Nanobody substitutions against an Acidithiobacillus DUF5397 protein

The target was a DUF5397 family protein from Acidithiobacillus.

Target sequence: MPPLLENVLYNHEIRRVPMQPHIAGFPHPELIGTFRQFGPFGIPYQILKEGHDTVKGWTVEIEVPQTGERLEYPLKDALDDPEAR

Starting nanobody, numbered sequentially along the chain: QVQLQESGGGLVQAGESLRLSCAASGGTSSIAIMGWFRQAPGKEREFVASIKWSDGNTYAMDFVKGRFTISRDNSKNTLYLQMNSLKPEDTAVYYCAALNEPGGYNPKYQFDYWGQGTQVTVSS

A model of the two together, with the target as the first chain:
């Protein structure tokens, strides 16, 4: 473990380089713009954009064309949902 | 409990028209959305079109836009699907479906009630 002087030098060096690797981005960018439906017997929705990386996993922002409703939706559910054409 | 009964299916030639009907009975006061699905042999059931019961706003998939029109007659609790310019790929069993207002036990945006289906066959 370097002493305090090395911590100062380390902080100086680190200001130009991140301490940790950057997190991976949204894992399924190919889904943006596509249509799926709420389960095998649901109405369609459109995936508008990535949402947030939460403790429960990533989300997406979706729109329900029938109602105009926009909501944040779990990515894992969107992946399990059927494609809509 | 809502009950749905489809009618109007049959055998037609490509380019012809059919009108499907779906009569809704039972506890229909809670219906929020009605719609049509179809299922061709060996394929998954797919959404075709829906109508919001309160205001008549419609939504249809691009593969049927301009050819199919969903409509309703609130006085008869009847849903229609007018199918024009039919193609062989429209051959399927067509199902009427109803989705109740949120606040019931069922998950939001999944259809709760289904008819038994009506066969549409389009020959080339």
């Amino acid at each position: 473990m370097p002493p305090l002087l090395e911590n100062v030098l380390y902080n100086h060096e680190i200001r130009r380089v991140p301490m940790q690797p950057h997190i991976a981005g949204f894992p399924h960018p190919e889904l943006i713009g596509t249509f799926r439906q709420f389960g095998p017997f649901g109405i369609p929705y459109q995936i508008l954009k990535e949402g947030h990386d939460t403790v429960k996993g990533w989300t997406v922002e979706i729109e329900v064309p029938q109602t105009g409703e926009r909501l944040e939706y779990p990515l894992k559910d969107a992946l399990d949902d059927p494609e809509a054409r | 409990q809502v009950q749905l009964q489809e009618s109007g299916g049959g055998l037609v030639q490509a380019g012809e028209s059919l009108r499907l009907s779906c009569a809704a009975s039972g506890g229909t006061s809670s219906i929020a959305i009605m719609g049509w699905f179809r299922q061709a042999p060996g394929k998954e059931r797919e959404f075709v079109a829906s109508i919001k019961w309160s205001d008549g706003n419609t939504y249809a998939m691009d593969f049927v836009k301009g050819r199919f029109t969903i409509s309703r007659d609130n006085s008869k609790n009847t849903l229609y699907l007018q199918m024009n310019s039919l193609k062989p790929e429209d051959t399927a069993v067509y199902y009427c479906a109803a989705l109740n207002e949120p606040g019931g036990y069922n998950p939001k945006y999944q259809f709760d009630y289904w008819g038994q289906g009506t066969q549409v066959t389009v020959s080339s």

All structures and binding outcomes here were computed, not measured.

The first variant put leucine in place of Ile33 in CDR1 and valine in place of Tyr59 in CDR2. Both old residues touched the target's Gln66, and Tyr59 also lay against Pro44 and Pro65. Predicted binding was about unchanged, so the starting nanobody remained the working design. Val59 lost Pro44 while Leu33 gained the target's Ile43, perhaps an even trade.

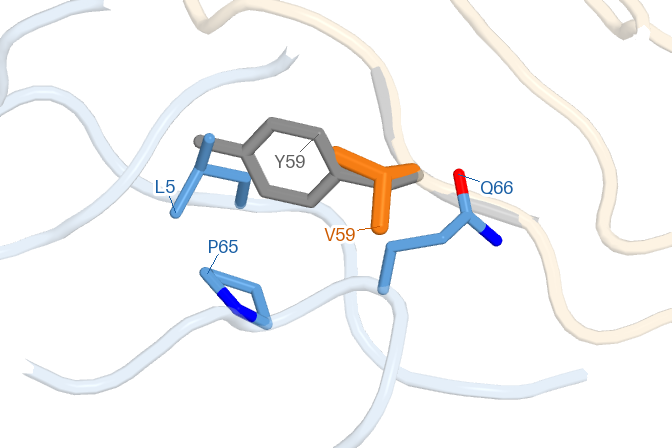
Valine (orange) in place of Tyr59 (gray, overlaid on the new pose), near target Leu5, Pro65 and Gln66 (blue). These views use one predicted model apiece and draw its polar contacts as dashes; a bond that most other predictions lack is treated as absent in the text.

Next came asparagine in place of Tyr59 and phenylalanine in place of Tyr109. In CDR3, Tyr109 nestled among the target's Phe38, Ile43, Val64, Thr67 and Glu69, hydrogen-bonding to the last two and, backbone to backbone, to Ile43. The pair was computed to be unfavorable. Asn59 touched only Gln66, and Phe109 kept only Phe38 and Ile43, so either could have been responsible.

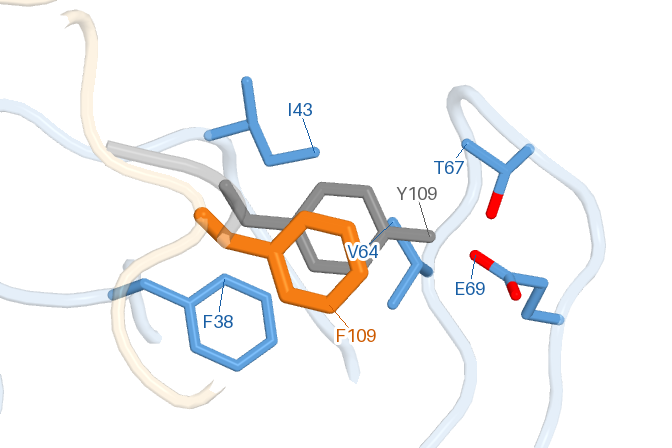
Phenylalanine in place of Tyr109, with target Phe38, Ile43, Val64, Thr67 and Glu69.

Phenylalanine in place of Tyr109 was then paired with tyrosine in place of Ile51, a CDR2 residue that grazed the target's Gln66. This came out level in the prediction and was not kept. Tyr51 stayed peripheral, while Phe109 held Phe38, Ile43 and Val64 without the hydroxyl's hydrogen bonds. Those bonds seemed dispensable here, casting suspicion on Asn59 in the previous variant.

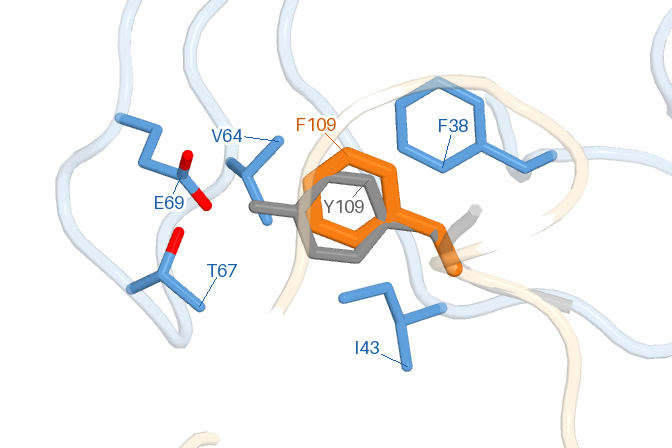
Phenylalanine in place of Tyr109, among target Phe38, Ile43, Val64, Thr67 and Glu69.

Prolines went in place of both Ile51 and Ser50, which hydrogen-bonded to the target's Gln66. They were predicted to impair binding severely, and no reliable complex emerged. Proline has neither a hydroxyl nor a backbone NH, and consecutive prolines may have distorted the strand entering CDR2.

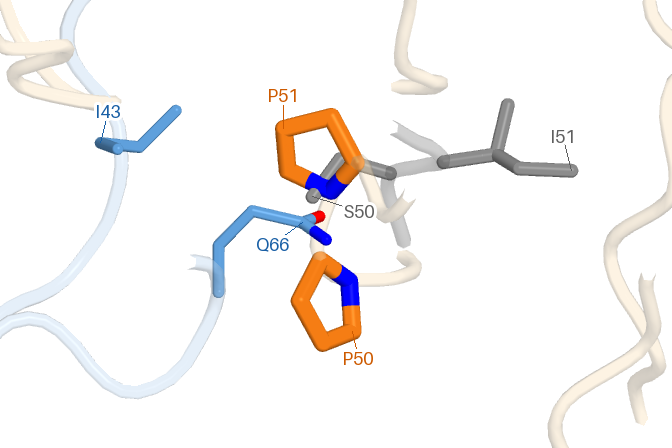
Prolines in place of Ser50 and Ile51, overlaid on the working design's pose near target Ile43 and Gln66.

Arginine in place of Tyr59, the ring on the target's Pro44, Pro65 and Gln66, was tested alone. It was predicted to weaken binding. Like asparagine, it retained only Gln66, suggesting that the prolines' nonpolar rings needed a hydrophobic partner.

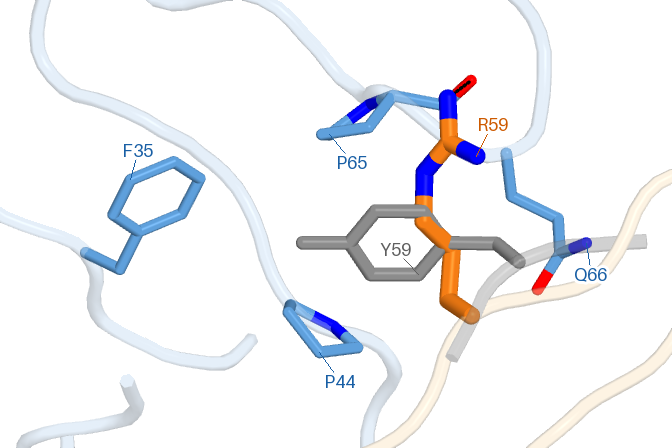
Arginine in place of Tyr59, with target Phe35, Pro44, Pro65 and Gln66.

Another single substitution put tyrosine in place of Phe111 in CDR3, which rested on the target's Gly42 and Ile43 and formed a backbone hydrogen bond with Phe41. The variant came out far behind in the prediction, without a dependable binding mode. The added hydroxyl may have found neither room nor a polar partner.

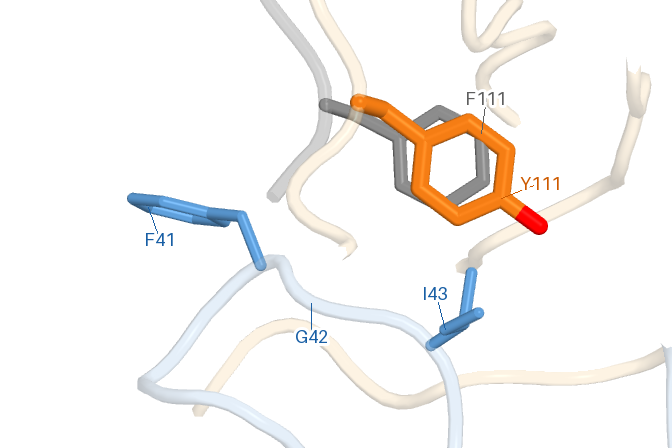
Tyrosine in place of Phe111, beside target Phe41, Gly42 and Ile43.

The next variant had arginine in place of Lys52, proline in place of Lys108 and leucine in place of Tyr109. Lys52 in CDR2 brushed the target's Gln66, Lys108 in CDR3 formed a salt bridge with Glu69, and Tyr109 spanned the patch from Phe38 to Glu69. The combination was computed to be unfavorable. Arg52 stayed marginal, Pro108 made no lasting contact, and Leu109 kept only Phe38 and Ile43. Losing both the charge pair and the ring's reach was the likely cost.

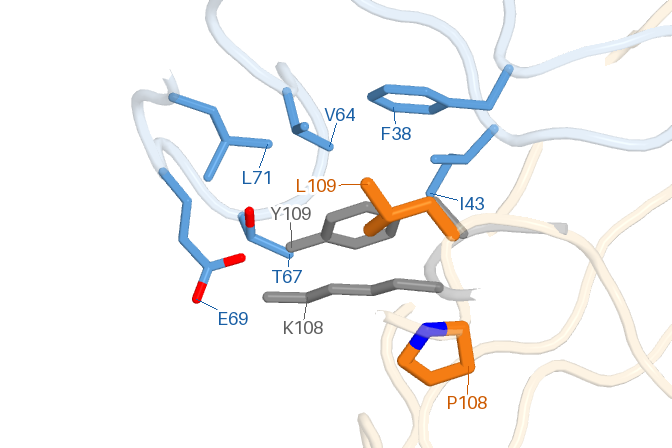
Proline and leucine in place of Lys108 and Tyr109, with target Phe38, Ile43, Val64, Thr67, Glu69 and Leu71.

Glutamine in place of Lys52 came with serine in place of Thr58, both CDR2 positions that only skimmed the target's Gln66. Predicted binding hardly moved, and the working design stood. The new residues were similarly peripheral, so probably little was at stake.

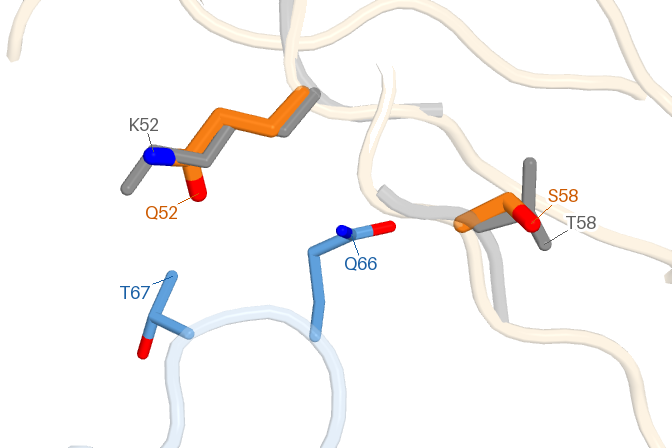
Glutamine and serine in place of Lys52 and Thr58, near target Gln66 and Thr67.

In CDR3, alanine went in place of Lys108, asparagine in place of Tyr109 and glycine in place of Gln110. The old residues supplied the salt bridge to the target's Glu69, the aromatic packing around Ile43, and contacts with Phe38 and Gly42, respectively. The set was predicted to weaken binding. Asn109 had no persistent contact and its neighbors only faint ones, so the smaller side chains apparently left this surface uncovered.

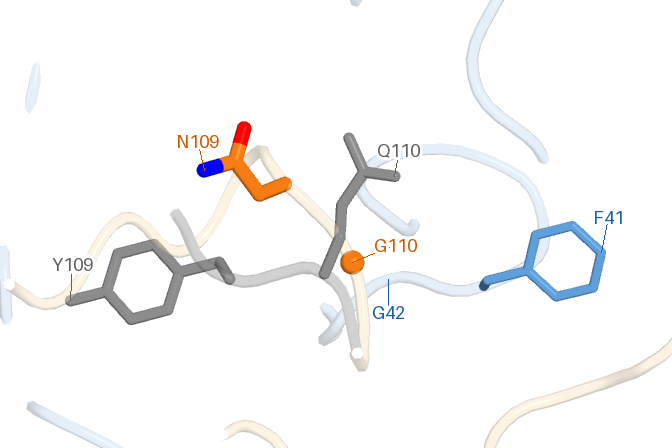
Asparagine and glycine in place of Tyr109 and Gln110, with the old binder overlaid on the new pose near target Phe41 and Gly42.

In CDR2, leucine went in place of Ile51, glycine in place of Lys52 and leucine in place of Tyr59. The first two grazed the target's Gln66, while Tyr59 covered it along with Pro44 and Pro65. This variant was predicted to improve binding and became the working design. Leu59 kept both prolines but released Gln66, and the other two stayed marginal. No added contact explained the gain, and no single substitution could be credited.

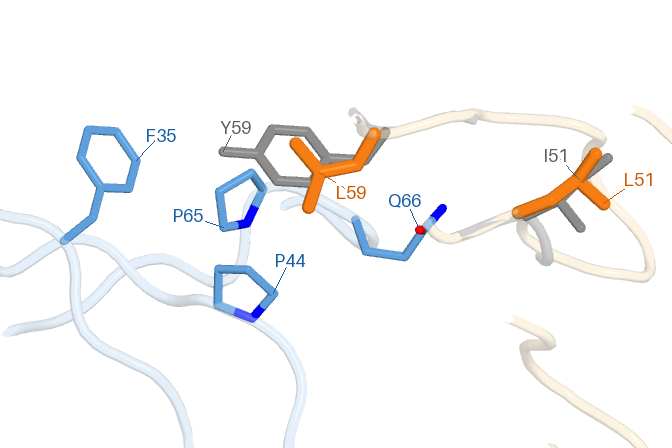
Leucines in place of Ile51 and Tyr59, with target Phe35, Pro44, Pro65 and Gln66.

Onto that design went arginine in place of Gly52, arginine in place of Gly103 and asparagine in place of Tyr109. Gly52 lay at the edge of the target's Gln66, Gly103 in CDR3 had no regular partner, and Tyr109 still occupied its patch. The variant came out behind in the prediction. Arg52 leaned on Gln66 and Arg103 found nothing, while Asn109 lost Val64, Thr67 and Glu69, again pointing to the missing ring.

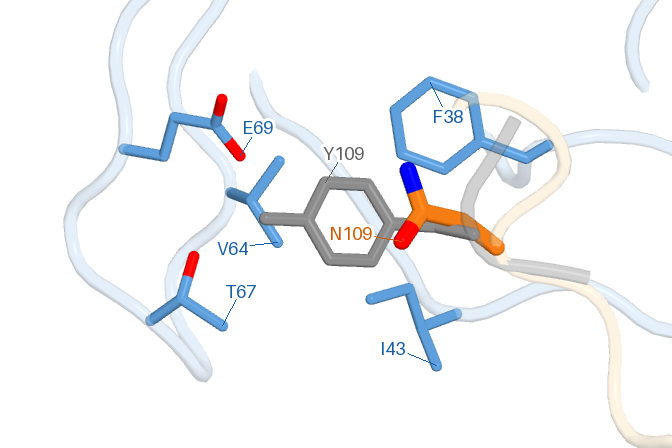
Asparagine in place of Tyr109, with target Phe38, Ile43, Val64, Thr67 and Glu69.

Arginine in place of Ile33, isoleucine in place of Tyr105 and tyrosine in place of Phe111 followed. Ile33 touched the target's Gln66, Tyr105 in CDR3 made no consistent contact, and Phe111 lay along Phe41, Gly42 and Ile43. The result was computed to be strongly unfavorable, with no trustworthy pose. Tyr111 had done the same alone, so little could be inferred about the others.

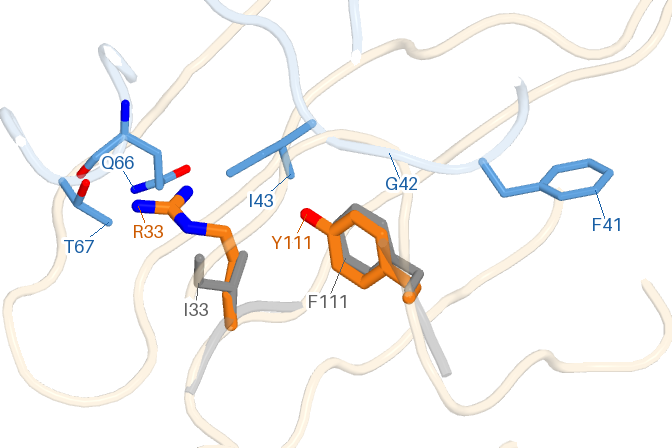
Arginine and tyrosine in place of Ile33 and Phe111, overlaid on the working design's pose near target Phe41, Gly42, Ile43, Gln66 and Thr67.

Valine in place of Leu59, which sat on the target's Pro44 and Pro65, was combined with methionine in place of Phe111, next to Gly42 and Ile43. The pair was predicted to strengthen binding and was carried forward. Val59 touched Pro65 and Gln66, and Met111 kept only the backbone bond to Phe41. In the nanobody's framework, however, Phe37 gained the target's Gly42, and Phe47 gained Ile43 and a backbone hydrogen bond to Gln37. Flexible methionine may have let the framework settle closer, though its effect was not isolated.

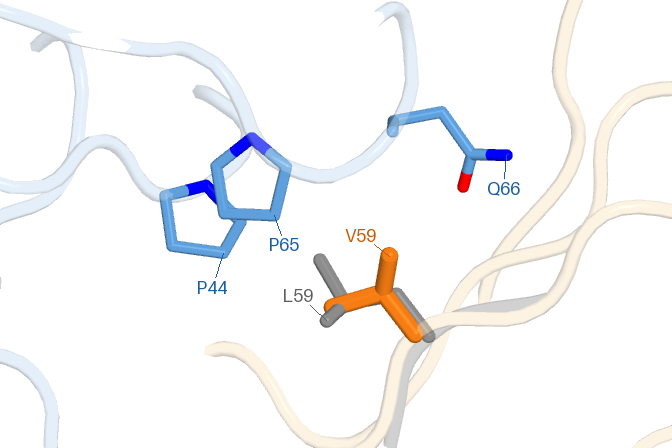
Valine in place of Leu59, with target Pro44, Pro65 and Gln66.

Phenylalanine then went in place of Val59, which touched the target's Pro65 and Gln66. It came out ahead in the prediction and joined the working design. The ring covered Phe35, Pro44 and Pro65, while the nanobody's Met61 also reached Phe35 and its Phe63 regained the target's Arg85. A broad nonpolar face probably suited this aromatic and proline surface better than short valine.

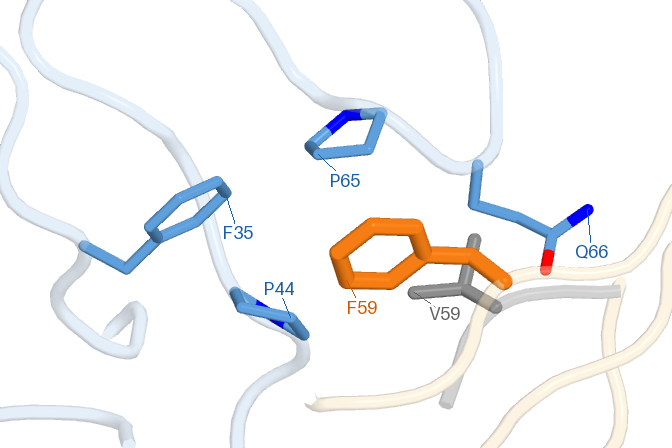
Phenylalanine in place of Val59, with target Phe35, Pro44, Pro65 and Gln66.

Leucine in place of Ser50, the hydrogen-bond partner of the target's Gln66, came with methionine in place of Phe59, on Phe35, Pro44 and Pro65. Together they were predicted to impair binding sharply. Met59 kept the same partners. Leu50 traded the hydrogen bond for packing on Ile43, Pro44 and Gln66, while the nanobody's Phe47 lost its packing on Gln37 and Ile43, and Leu51 lost a backbone bond to Gln66. Crowding at position 50 was the likelier cause.

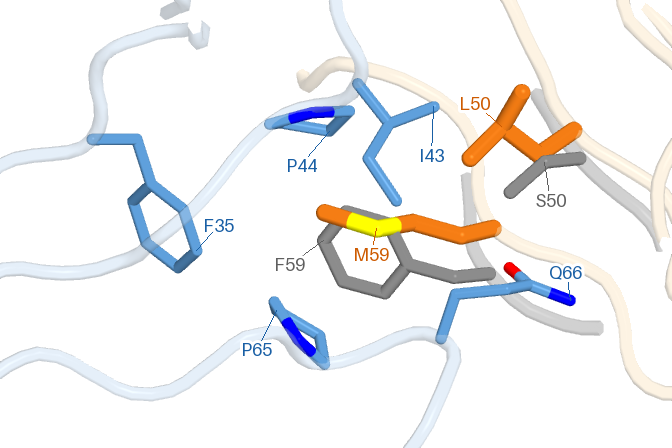
Leucine and methionine in place of Ser50 and Phe59, with target Phe35, Ile43, Pro44, Pro65 and Gln66.

Glutamine in place of Ile33 was joined by threonine in place of Leu51. Both old residues met the target's Gln66, the first by packing and the second through its backbone. This was computed to be highly unfavorable, and no credible complex formed. The more polar side chains may have unsettled the nanobody's own packing around CDR2.

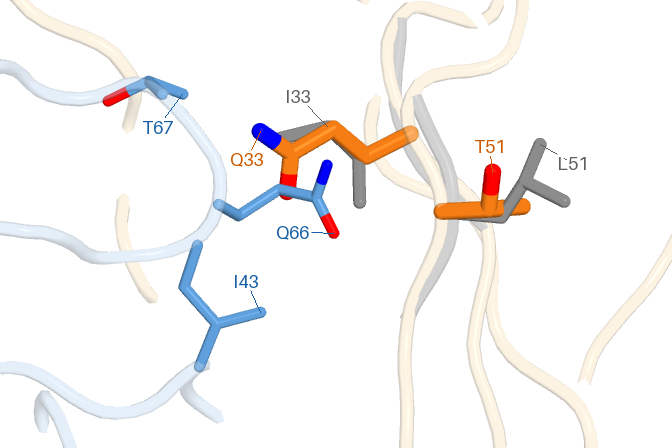
Glutamine and threonine in place of Ile33 and Leu51, overlaid on the working design's pose near target Ile43, Gln66 and Thr67.

Lysine in place of Ile33, glycine in place of Leu51 and tryptophan in place of Tyr109 altered both those contacts with the target's Gln66 and the ring beside Phe38 and Ile43. The variant came out far behind in the prediction, its placement uncertain. Lost hydrophobic support at 33 and 51, an oversized ring at 109, or both could have been responsible.

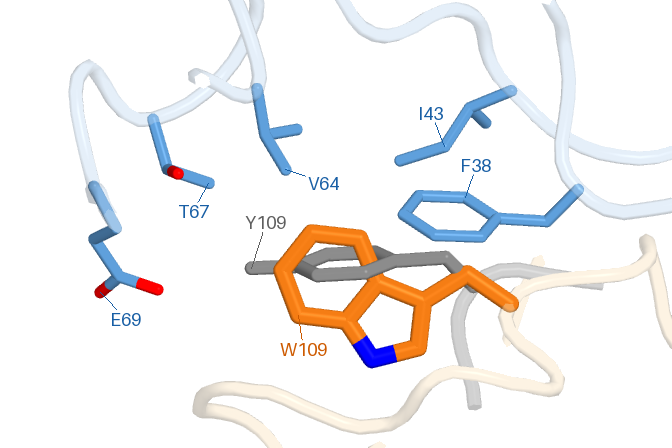
Tryptophan in place of Tyr109, with target Phe38, Ile43, Val64, Thr67 and Glu69.

The best design overall carried Leu51, Gly52, Phe59 and Met111. It came out far ahead of the start in the prediction, with a confidently modelled interface.

Final sequence: QVQLQESGGGLVQAGESLRLSCAASGGTSSIAIMGWFRQAPGKEREFVASLGWSDGNTFAMDFVKGRFTISRDNSKNTLYLQMNSLKPEDTAVYYCAALNEPGGYNPKYQMDYWGQGTQVTVSS

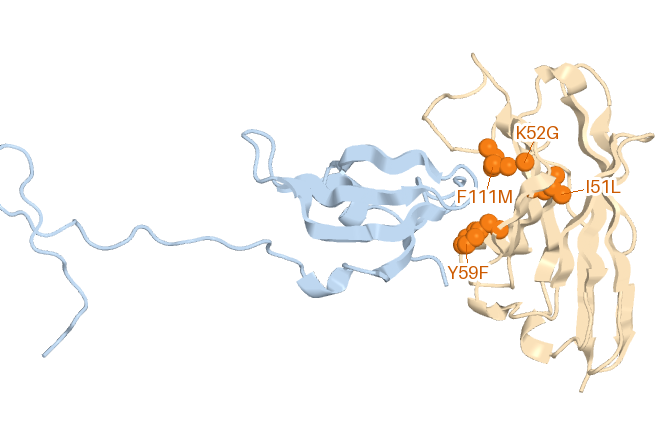
The final complex, with the target pale blue, the nanobody pale orange and the changed side chains as orange spheres.

Against this target, the predictions favored a hydrophobic side chain at nanobody position 59, with phenylalanine covering the target's Phe35, Pro44 and Pro65. They favored tyrosine or phenylalanine at 109 against Phe38, Ile43 and Val64, with Lys108 alongside to pair with Glu69. The target's loop residue Gln66 was best met by small, polar Ser50, flanked by hydrophobic Ile33 and Leu51. Methionine or phenylalanine suited 111, whose backbone bonded to the target's Phe41. The nanobody's unaltered Phe37, Arg45 and Trp114 also packed on Phe41, while its Phe47 and Met61 covered Pro44.

The predictions argued against arginine at 59 and tyrosine at 111, each tested alone. On evidence from combined substitutions only, they also discouraged asparagine at 59, bulk at 50, prolines at 50 and 51, polar or charged residues at 33, and nonaromatic residues at 109.